# Nanobody variants against a putative Se/S carrier protein-like domain

The target is a putative Se/S carrier protein-like domain-containing protein from Peptococcaceae.

Target sequence: MPEQYGYIVFPSTHEAIRTEKLLQKHGAVFTIVPTPRSITTSCGISVRFNPSEEKIFKQLLEDYEVQTDGIYLLPKNR

Starting nanobody, numbered sequentially rather than by an antibody scheme: QVQLQESGGGLVQAGGSLRLSCAASGTIVSNNPMGWYRQAPGKERELVAGIYRKGFTVYADSVKGRFTISRDNAKNTVYLQMNSLKPEDTAVYYCAVDVVLNRSGADYDTYWGQGTQVTVSS

Predicted complex (target, then binder):
């Protein structure tokens, strides 16, 4: 069974950068990565996170009314 | 105008307990993310515990199982119950609220209390 990463994608780099700062403030564990080619979005950078922690990411996005182009679960690439 | 007033700090022996209170005015504690932060001398301010609008809570690894954040919406107050205190918990503790701005995503202003000293002696 393939392991997965979660990806948060954004409508602009501005939202991505603000979200990075928010996540850092709350001690979330994530990595800034290029948006996977399989995801269509206007912003080429995304937040990659461990799906087991999806609950904390969703709560932060909801509470701070973060605009995203979605959250995707994709198999790890080689 | 958002104002936060902390209370409940003091000197306590290791293993003891304290309860911090943060009374808020100019904002509603259940409508905004809130948290307790601490700053020891020579160190950066760090998040200790946070509580989100729907009551979900987060804790720094160093305090999990010992500290509990809660709120009383009727009193517009957030609490930090600190048990099993250790000397390394010594710091100024600050209450903060992030008031979300209705703009393009992740936009908020943070308001801080003045801080309350917690000193844990061995």
């Amino acid at each position: 069974m393939p392991e997965q990463y979660g990806y948060i994608v954004f409508p602009s780099t501005h939202e991505a950068i603000r979200t990075e700062k928010l996540l850092q403030k709350h001690g979330a564990v994530f990595t800034i990565v290029p948006t996977p080619r399989s995801i269509t979005t206007s912003c080429g950078i995304s937040v990659r996170f461990n799906p087991s922690e999806e609950k904390i990411f969703k709560q932060l996005l909801e509470d701070y009314e973060v605009q995203t182009d979605g959250i995707y679960l994709l198999p790890k690439n080689r | 105008q958002v104002q936060l007033q902390e209370s409940g700090g003091g000197l306590v022996q290791a293993g003891g307990s304290l309860r911090l209170s943060c009374a808020a005015s100019g904002t509603i504690v259940s409508n905004n993310p809130m948290g307790w932060y601490r700053q020891a001398p020579g160190k950066e301010r760090e998040l200790v515990a946070g509580i989100y609008r729907k009551g979900f809570t987060v804790y720094a690894d160093s305090v999990k199982g010992r500290f509990t954040i809660s709120r009383d919406n009727a009193k517009n107050t957030v609490y930090l119950q600190m048990n099993s205190l250790k000397p390394e918990d010594t710091a100024v503790y600050y209450c903060a609220v992030d008031v979300v701005l209705n703009r393009s995503g992740a936009d908020y202003d943070t308001y801080w209390g003045q801080g309350t000293q917690v000193t844990v002696s061995s």

Every structure and outcome here comes from computational prediction, not from measurement.

## CDR2 and CDR3 at the target helices

Variant 1, Y52L + Y108I, leaves predicted binding essentially unchanged. In CDR2, leucine keeps the tyrosine's contacts with target Q59 and L60 but gives up H26 and D63. In CDR3, isoleucine keeps target Y64 but loses L22. The starting design remains the reference, the best so far, on which each new variant is built and against which it is judged.

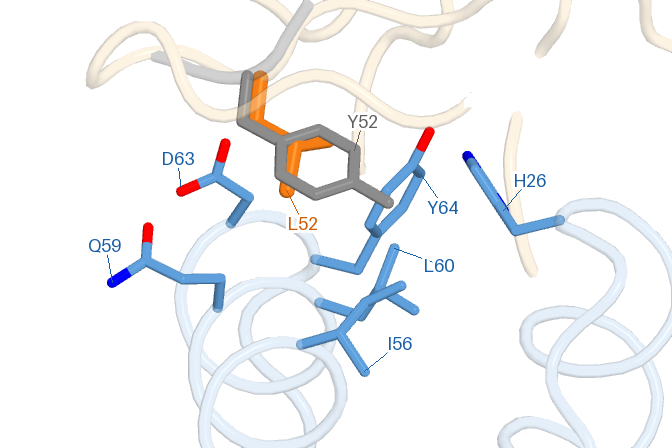
Y52L near target H26, Q59, L60 and D63, with the old side chain gray, the new one orange and target residues blue. Here and below, any dashes link polar atoms that lie close in one sampled model; only those that persist from model to model count as bonds in the text.

Variant 2 is Y52L + F56A, and predicted binding is greatly improved. Alanine loses the ring's contact with target K55, stays against I56 and Q59, and gains a hydrogen bond from its backbone to Q59. Since variant 1 also has Y52L, the gain may come from a smaller residue 56 letting the backbone approach, though retaining binder Y108 could matter too. This becomes the reference.

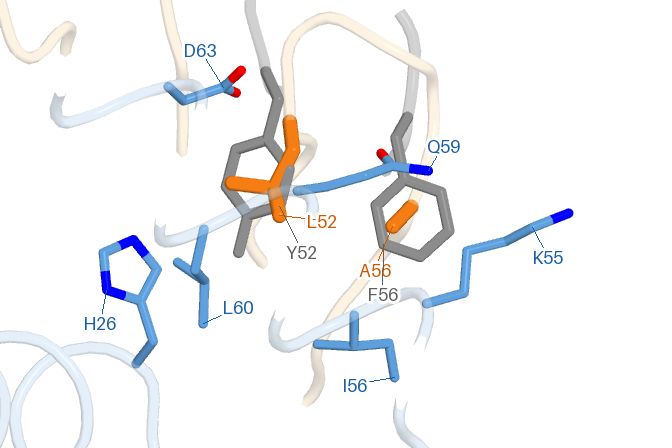
Y52L and F56A beside target K55, I56, Q59 and L60.

Variant 3, K54G + V58R + G105A, is expected to hurt. Glycine removes the lysine's salt bridge to target E62, and binder A56 and S104 lose their backbone hydrogen bonds. The new arginine bonds to the backbone of target H26, apparently too little compensation, while the alanine only grazes the target.

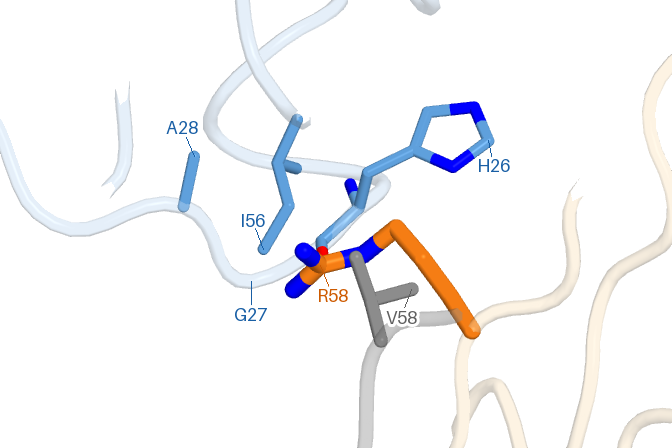
V58R near target H26, A28 and I56.

With G55V + A56Y + S104W, variant 4 has reduced predicted binding. The nanobody docks differently, its new tyrosine reaching target H26, L60 and D63. The edited positions lose their backbone hydrogen bonds to target Q59 and R18, suggesting that the added bulk fits the earlier arrangement poorly.

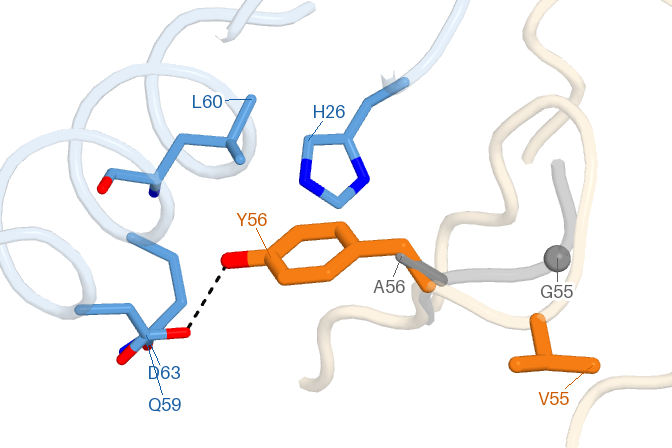
A56Y and G55V with target H26, Q59, L60 and D63, the old binder laid onto the new pose.

Variant 5 combines L52Y + K54L + V58A and is expected to hurt badly. It replaces the leucine lying against target Q59 and L60 and removes the charge paired with target E62. The complex cannot be modelled reliably, so the new contacts are unknown.

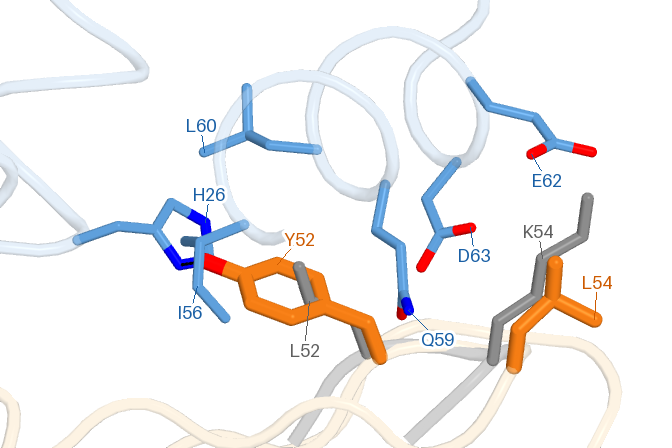
L52Y and K54L with target Q59, L60 and E62.

In variant 6, K54R + N102P, predicted binding is reduced. Arginine preserves the salt bridge to target E62 but no longer rests on Q59, and binder P33 loses contact with target D63. Proline, like the asparagine before it, only brushes target E65. These small shifts do not single out either edit.

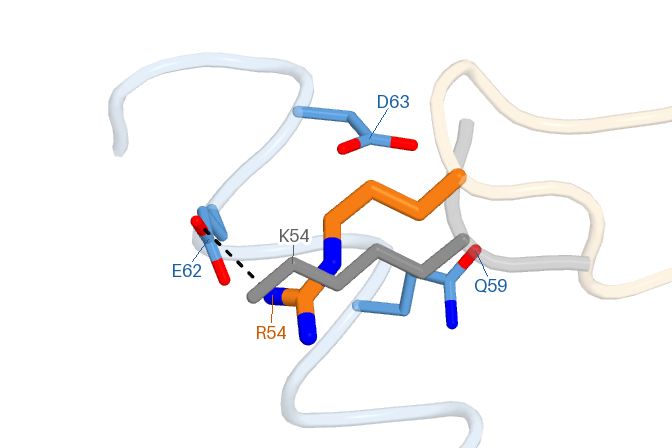
K54R beside target Q59, E62 and D63.

Variant 7, L52Y + V58A, sharply reduces predicted binding. As in variant 5, no dependable placement emerges, even though binder K54 is intact. This pair is therefore enough to unsettle the model, but the share of each edit is unclear.

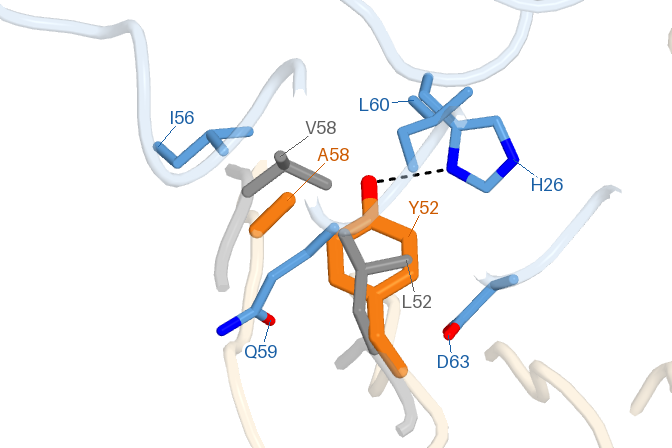
L52Y and V58A with target H26, I56, Q59 and L60.

## Around target E62 to E65 and R18

Variant 8 brings V100D + N102F + S104Q to CDR3, and predicted binding is much reduced. In the reference, binder V100 lies against target Y64 and E65. Aspartate would plausibly lose that nonpolar contact and repel the glutamate, but the modelled complex is too uncertain to confirm this or separate the edits.

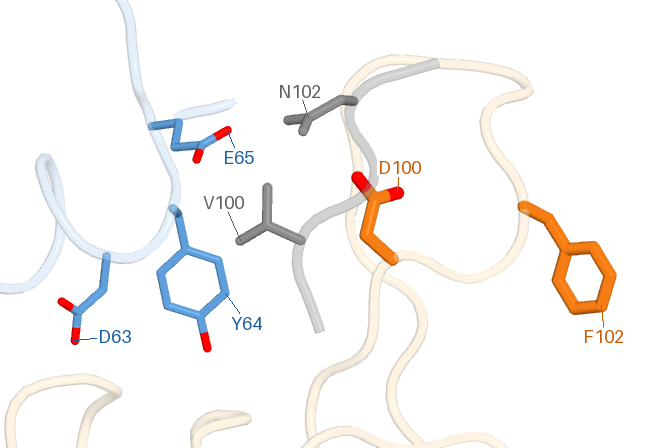
V100D and N102F near target D63, Y64 and E65.

Variant 9, P33V + L52Y + A56Y, is expected to hurt. In CDR1, valine keeps the proline's contacts with target D63 and Y64. Binder Y52 gains a hydrogen bond to target H26, while binder Y56 reaches target K55 but loses the backbone bond to Q59. The rings touch more of the target, yet may hold the CDR2 backbone away.

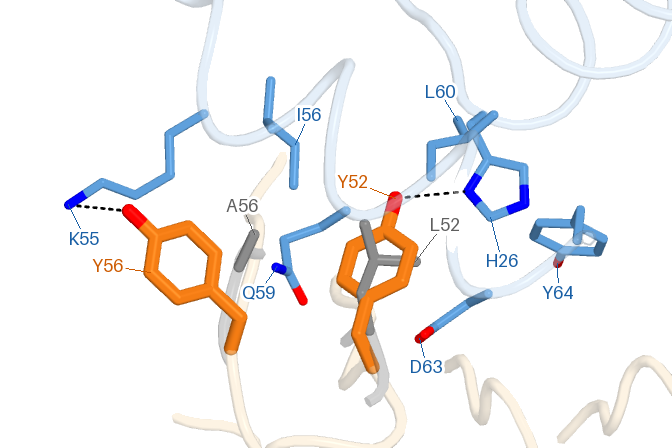
L52Y and A56Y among target H26, K55, I56, Q59 and L60.

For variant 10, K54Q + V100M, predicted binding is reduced. Glutamine turns the salt bridge with target E62 into a hydrogen bond, probably a weaker attraction. Methionine keeps target Y64 but loses E65, and binder S104 loses its backbone bond to target R18, so either edit could be responsible.

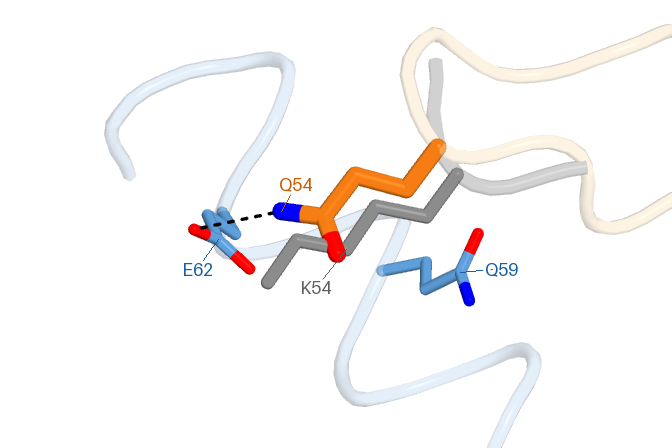
K54Q beside target Q59 and E62.

Variant 11, N32H + N102P + A106G, is expected to help. Neither the histidine nor the proline holds a lasting target contact. The backbones of binder G105 and G106 now hydrogen-bond to target R18, replacing the bond from binder S104 and the salt bridge from binder D107. Proline's rigidity and glycine's freedom may together reshape CDR3. All three edits enter the reference.

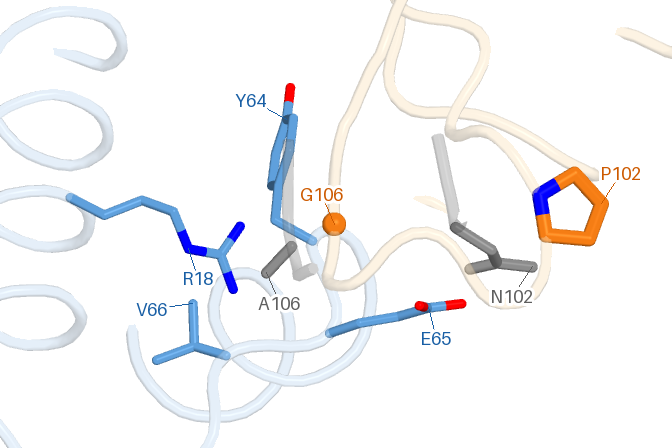
A106G and N102P with target R18, Y64, E65 and V66.

Variant 12 carries K54T + Y108G, and predicted binding is strongly reduced. The edits remove both the charge facing target E62 and the ring lying against target L22 and Y64. Losing two anchors is a plausible cause, although there is no trustworthy structure to inspect.

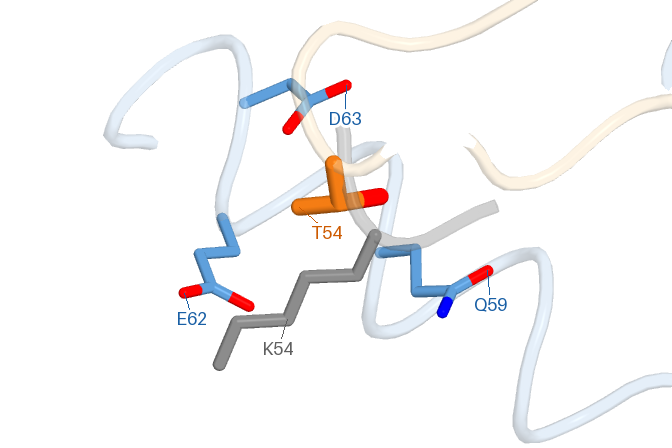
K54T with target Q59, E62 and D63.

## The CDR2 face and the CDR3 rim

In variant 13, K54R + V58L + D107E, predicted binding is improved. Where valine meets only target I56, the longer leucine also reaches H26 and A28. Arginine maintains the salt bridge to target E62, and binder residue 107 has no stable contact before or after. Better filling by leucine is the likeliest explanation, though no variant isolates it. This is the new reference.

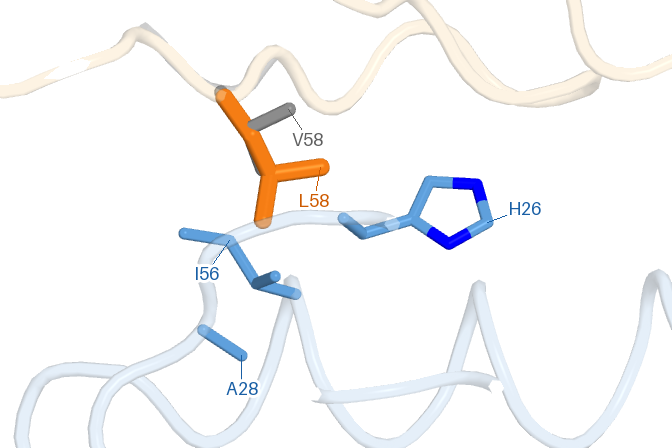
V58L beside target H26, A28 and I56.

Variant 14, L52Y + R53L + G105T, is expected to hurt considerably. Binder residue 53 keeps its backbone bond to target D63 but loses the salt bridge. Tyrosine and threonine add hydrogen bonds to target H26 and R18, respectively, while binder A56 loses target I56 and binder L58 loses target A28. The lost charge and looser fit may outweigh the new bonds.

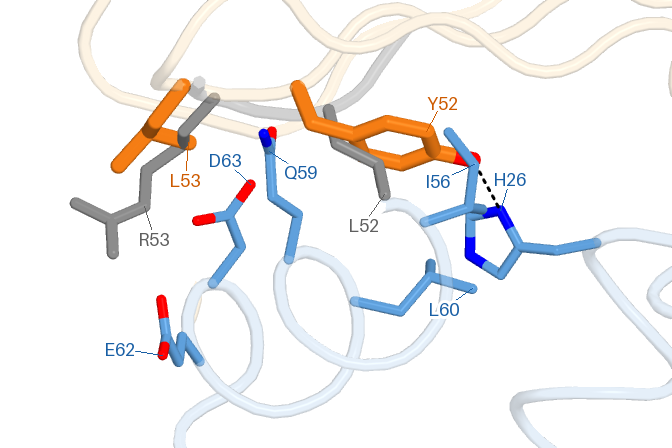
L52Y and R53L near target H26, L60 and D63.

With T57Y + R103Y + G105N in variant 15, predicted binding is greatly reduced. Both tyrosines merely skim the target, as their predecessors do. Asparagine keeps the backbone bond to target R18 and adds hydrogen bonds to target E15 and the Q67 backbone. The contacts do not explain this loss.

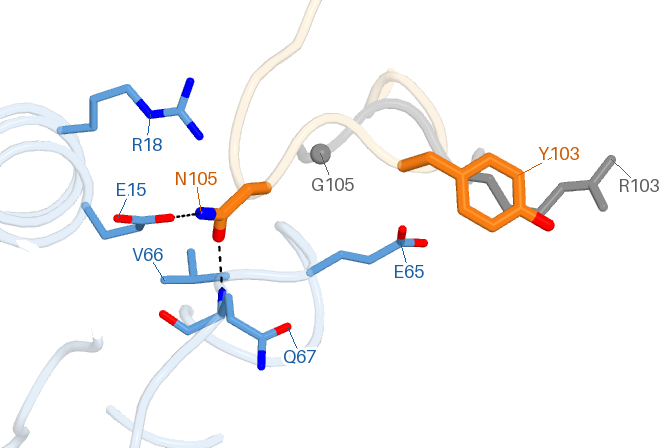
G105N and R103Y with target E15, R18, E65 and Q67.

Variant 16, R54L + A56L + R103H, reduces predicted binding. Both leucines still touch target Q59, but the salt bridge to target E62 and the backbone bond from binder residue 56 disappear. Histidine stays peripheral. This fits a preference for positive charge at binder position 54 and a small side chain at 56.

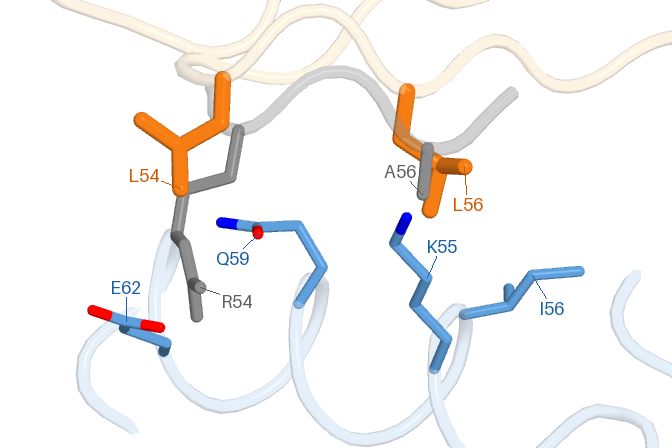
A56L and R54L beside target I56, Q59 and E62.

Variant 17 is L52A + L101H + S104Y, which is expected to hurt. Alanine touches target Q59 but no longer reaches L60, and binder Y108 loses a hydrogen bond to target K25. The two new CDR3 residues make little or no contact. Alanine may simply be too short here.

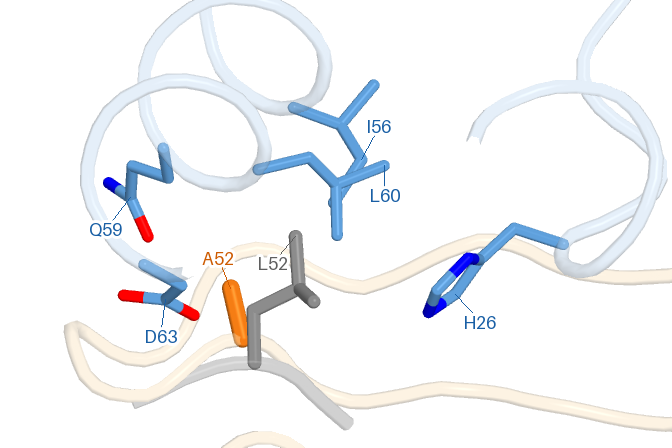
L52A near target Q59, L60 and D63.

In variant 18, L52T + A56Y + Y108M, predicted binding is sharply reduced. Threonine hydrogen-bonds to target Q59 but loses L60. Tyrosine again lacks the backbone bond to target Q59, and methionine keeps target Y64 while losing L22 and K25. Each loss may contribute.

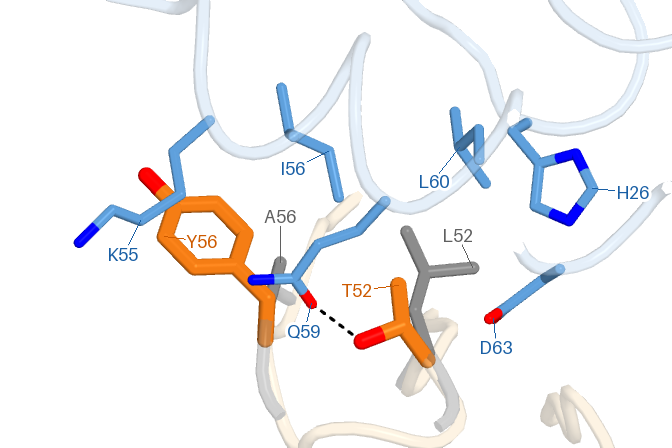
L52T and A56Y with target K55, I56, Q59 and L60.

## The whole interface

The best design is variant 13, which carries N32H + Y52L + K54R + F56A + V58L + N102P + A106G + D107E. Its predicted binding is greatly improved over the start, and its interface is modelled with confidence.

Final sequence: QVQLQESGGGLVQAGGSLRLSCAASGTIVSNHPMGWYRQAPGKERELVAGILRRGATLYADSVKGRFTISRDNAKNTVYLQMNSLKPEDTAVYYCAVDVVLPRSGGEYDTYWGQGTQVTVSS

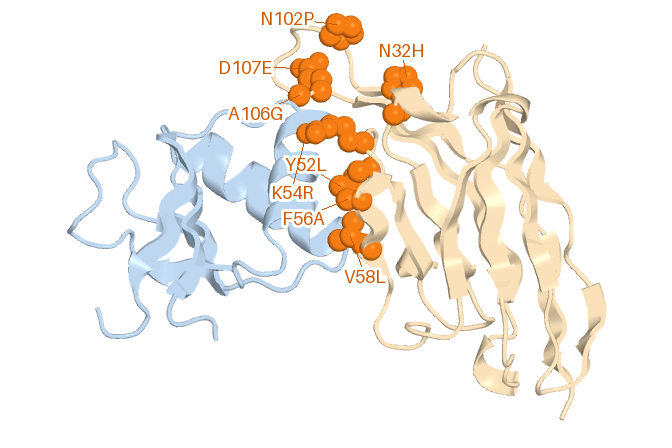
The final complex, with the target pale blue, the binder pale orange and side chains that differ from the start as orange spheres.

The predictions favor a CDR2 that fits closely against the target helix bearing I56, Q59, L60, E62 and D63. On the binder, that means leucine at 52 to reach target L60, small residues at 55 and 56 whose backbones bond to target Q59, and leucine at 58 to span target H26, A28 and I56. Positive side chains at binder 53 and 54 pair with target D63 and E62, with no clear advantage for arginine over lysine at 54.

Around target Y64, the favored design keeps binder P33, D98, V100 and Y108, with the aspartate and tyrosine also engaging target K25. Glycine at binder 105 offers its backbone to target R18.

Because every variant combines edits, these preferences are inferences. The predictions argue against bulk at binder 56, returning to tyrosine or shrinking the leucine at 52, neutralizing 53 or 54, and placing an acid at 100. Extra side-chain hydrogen bonds alone are a poor guide to improved predicted binding.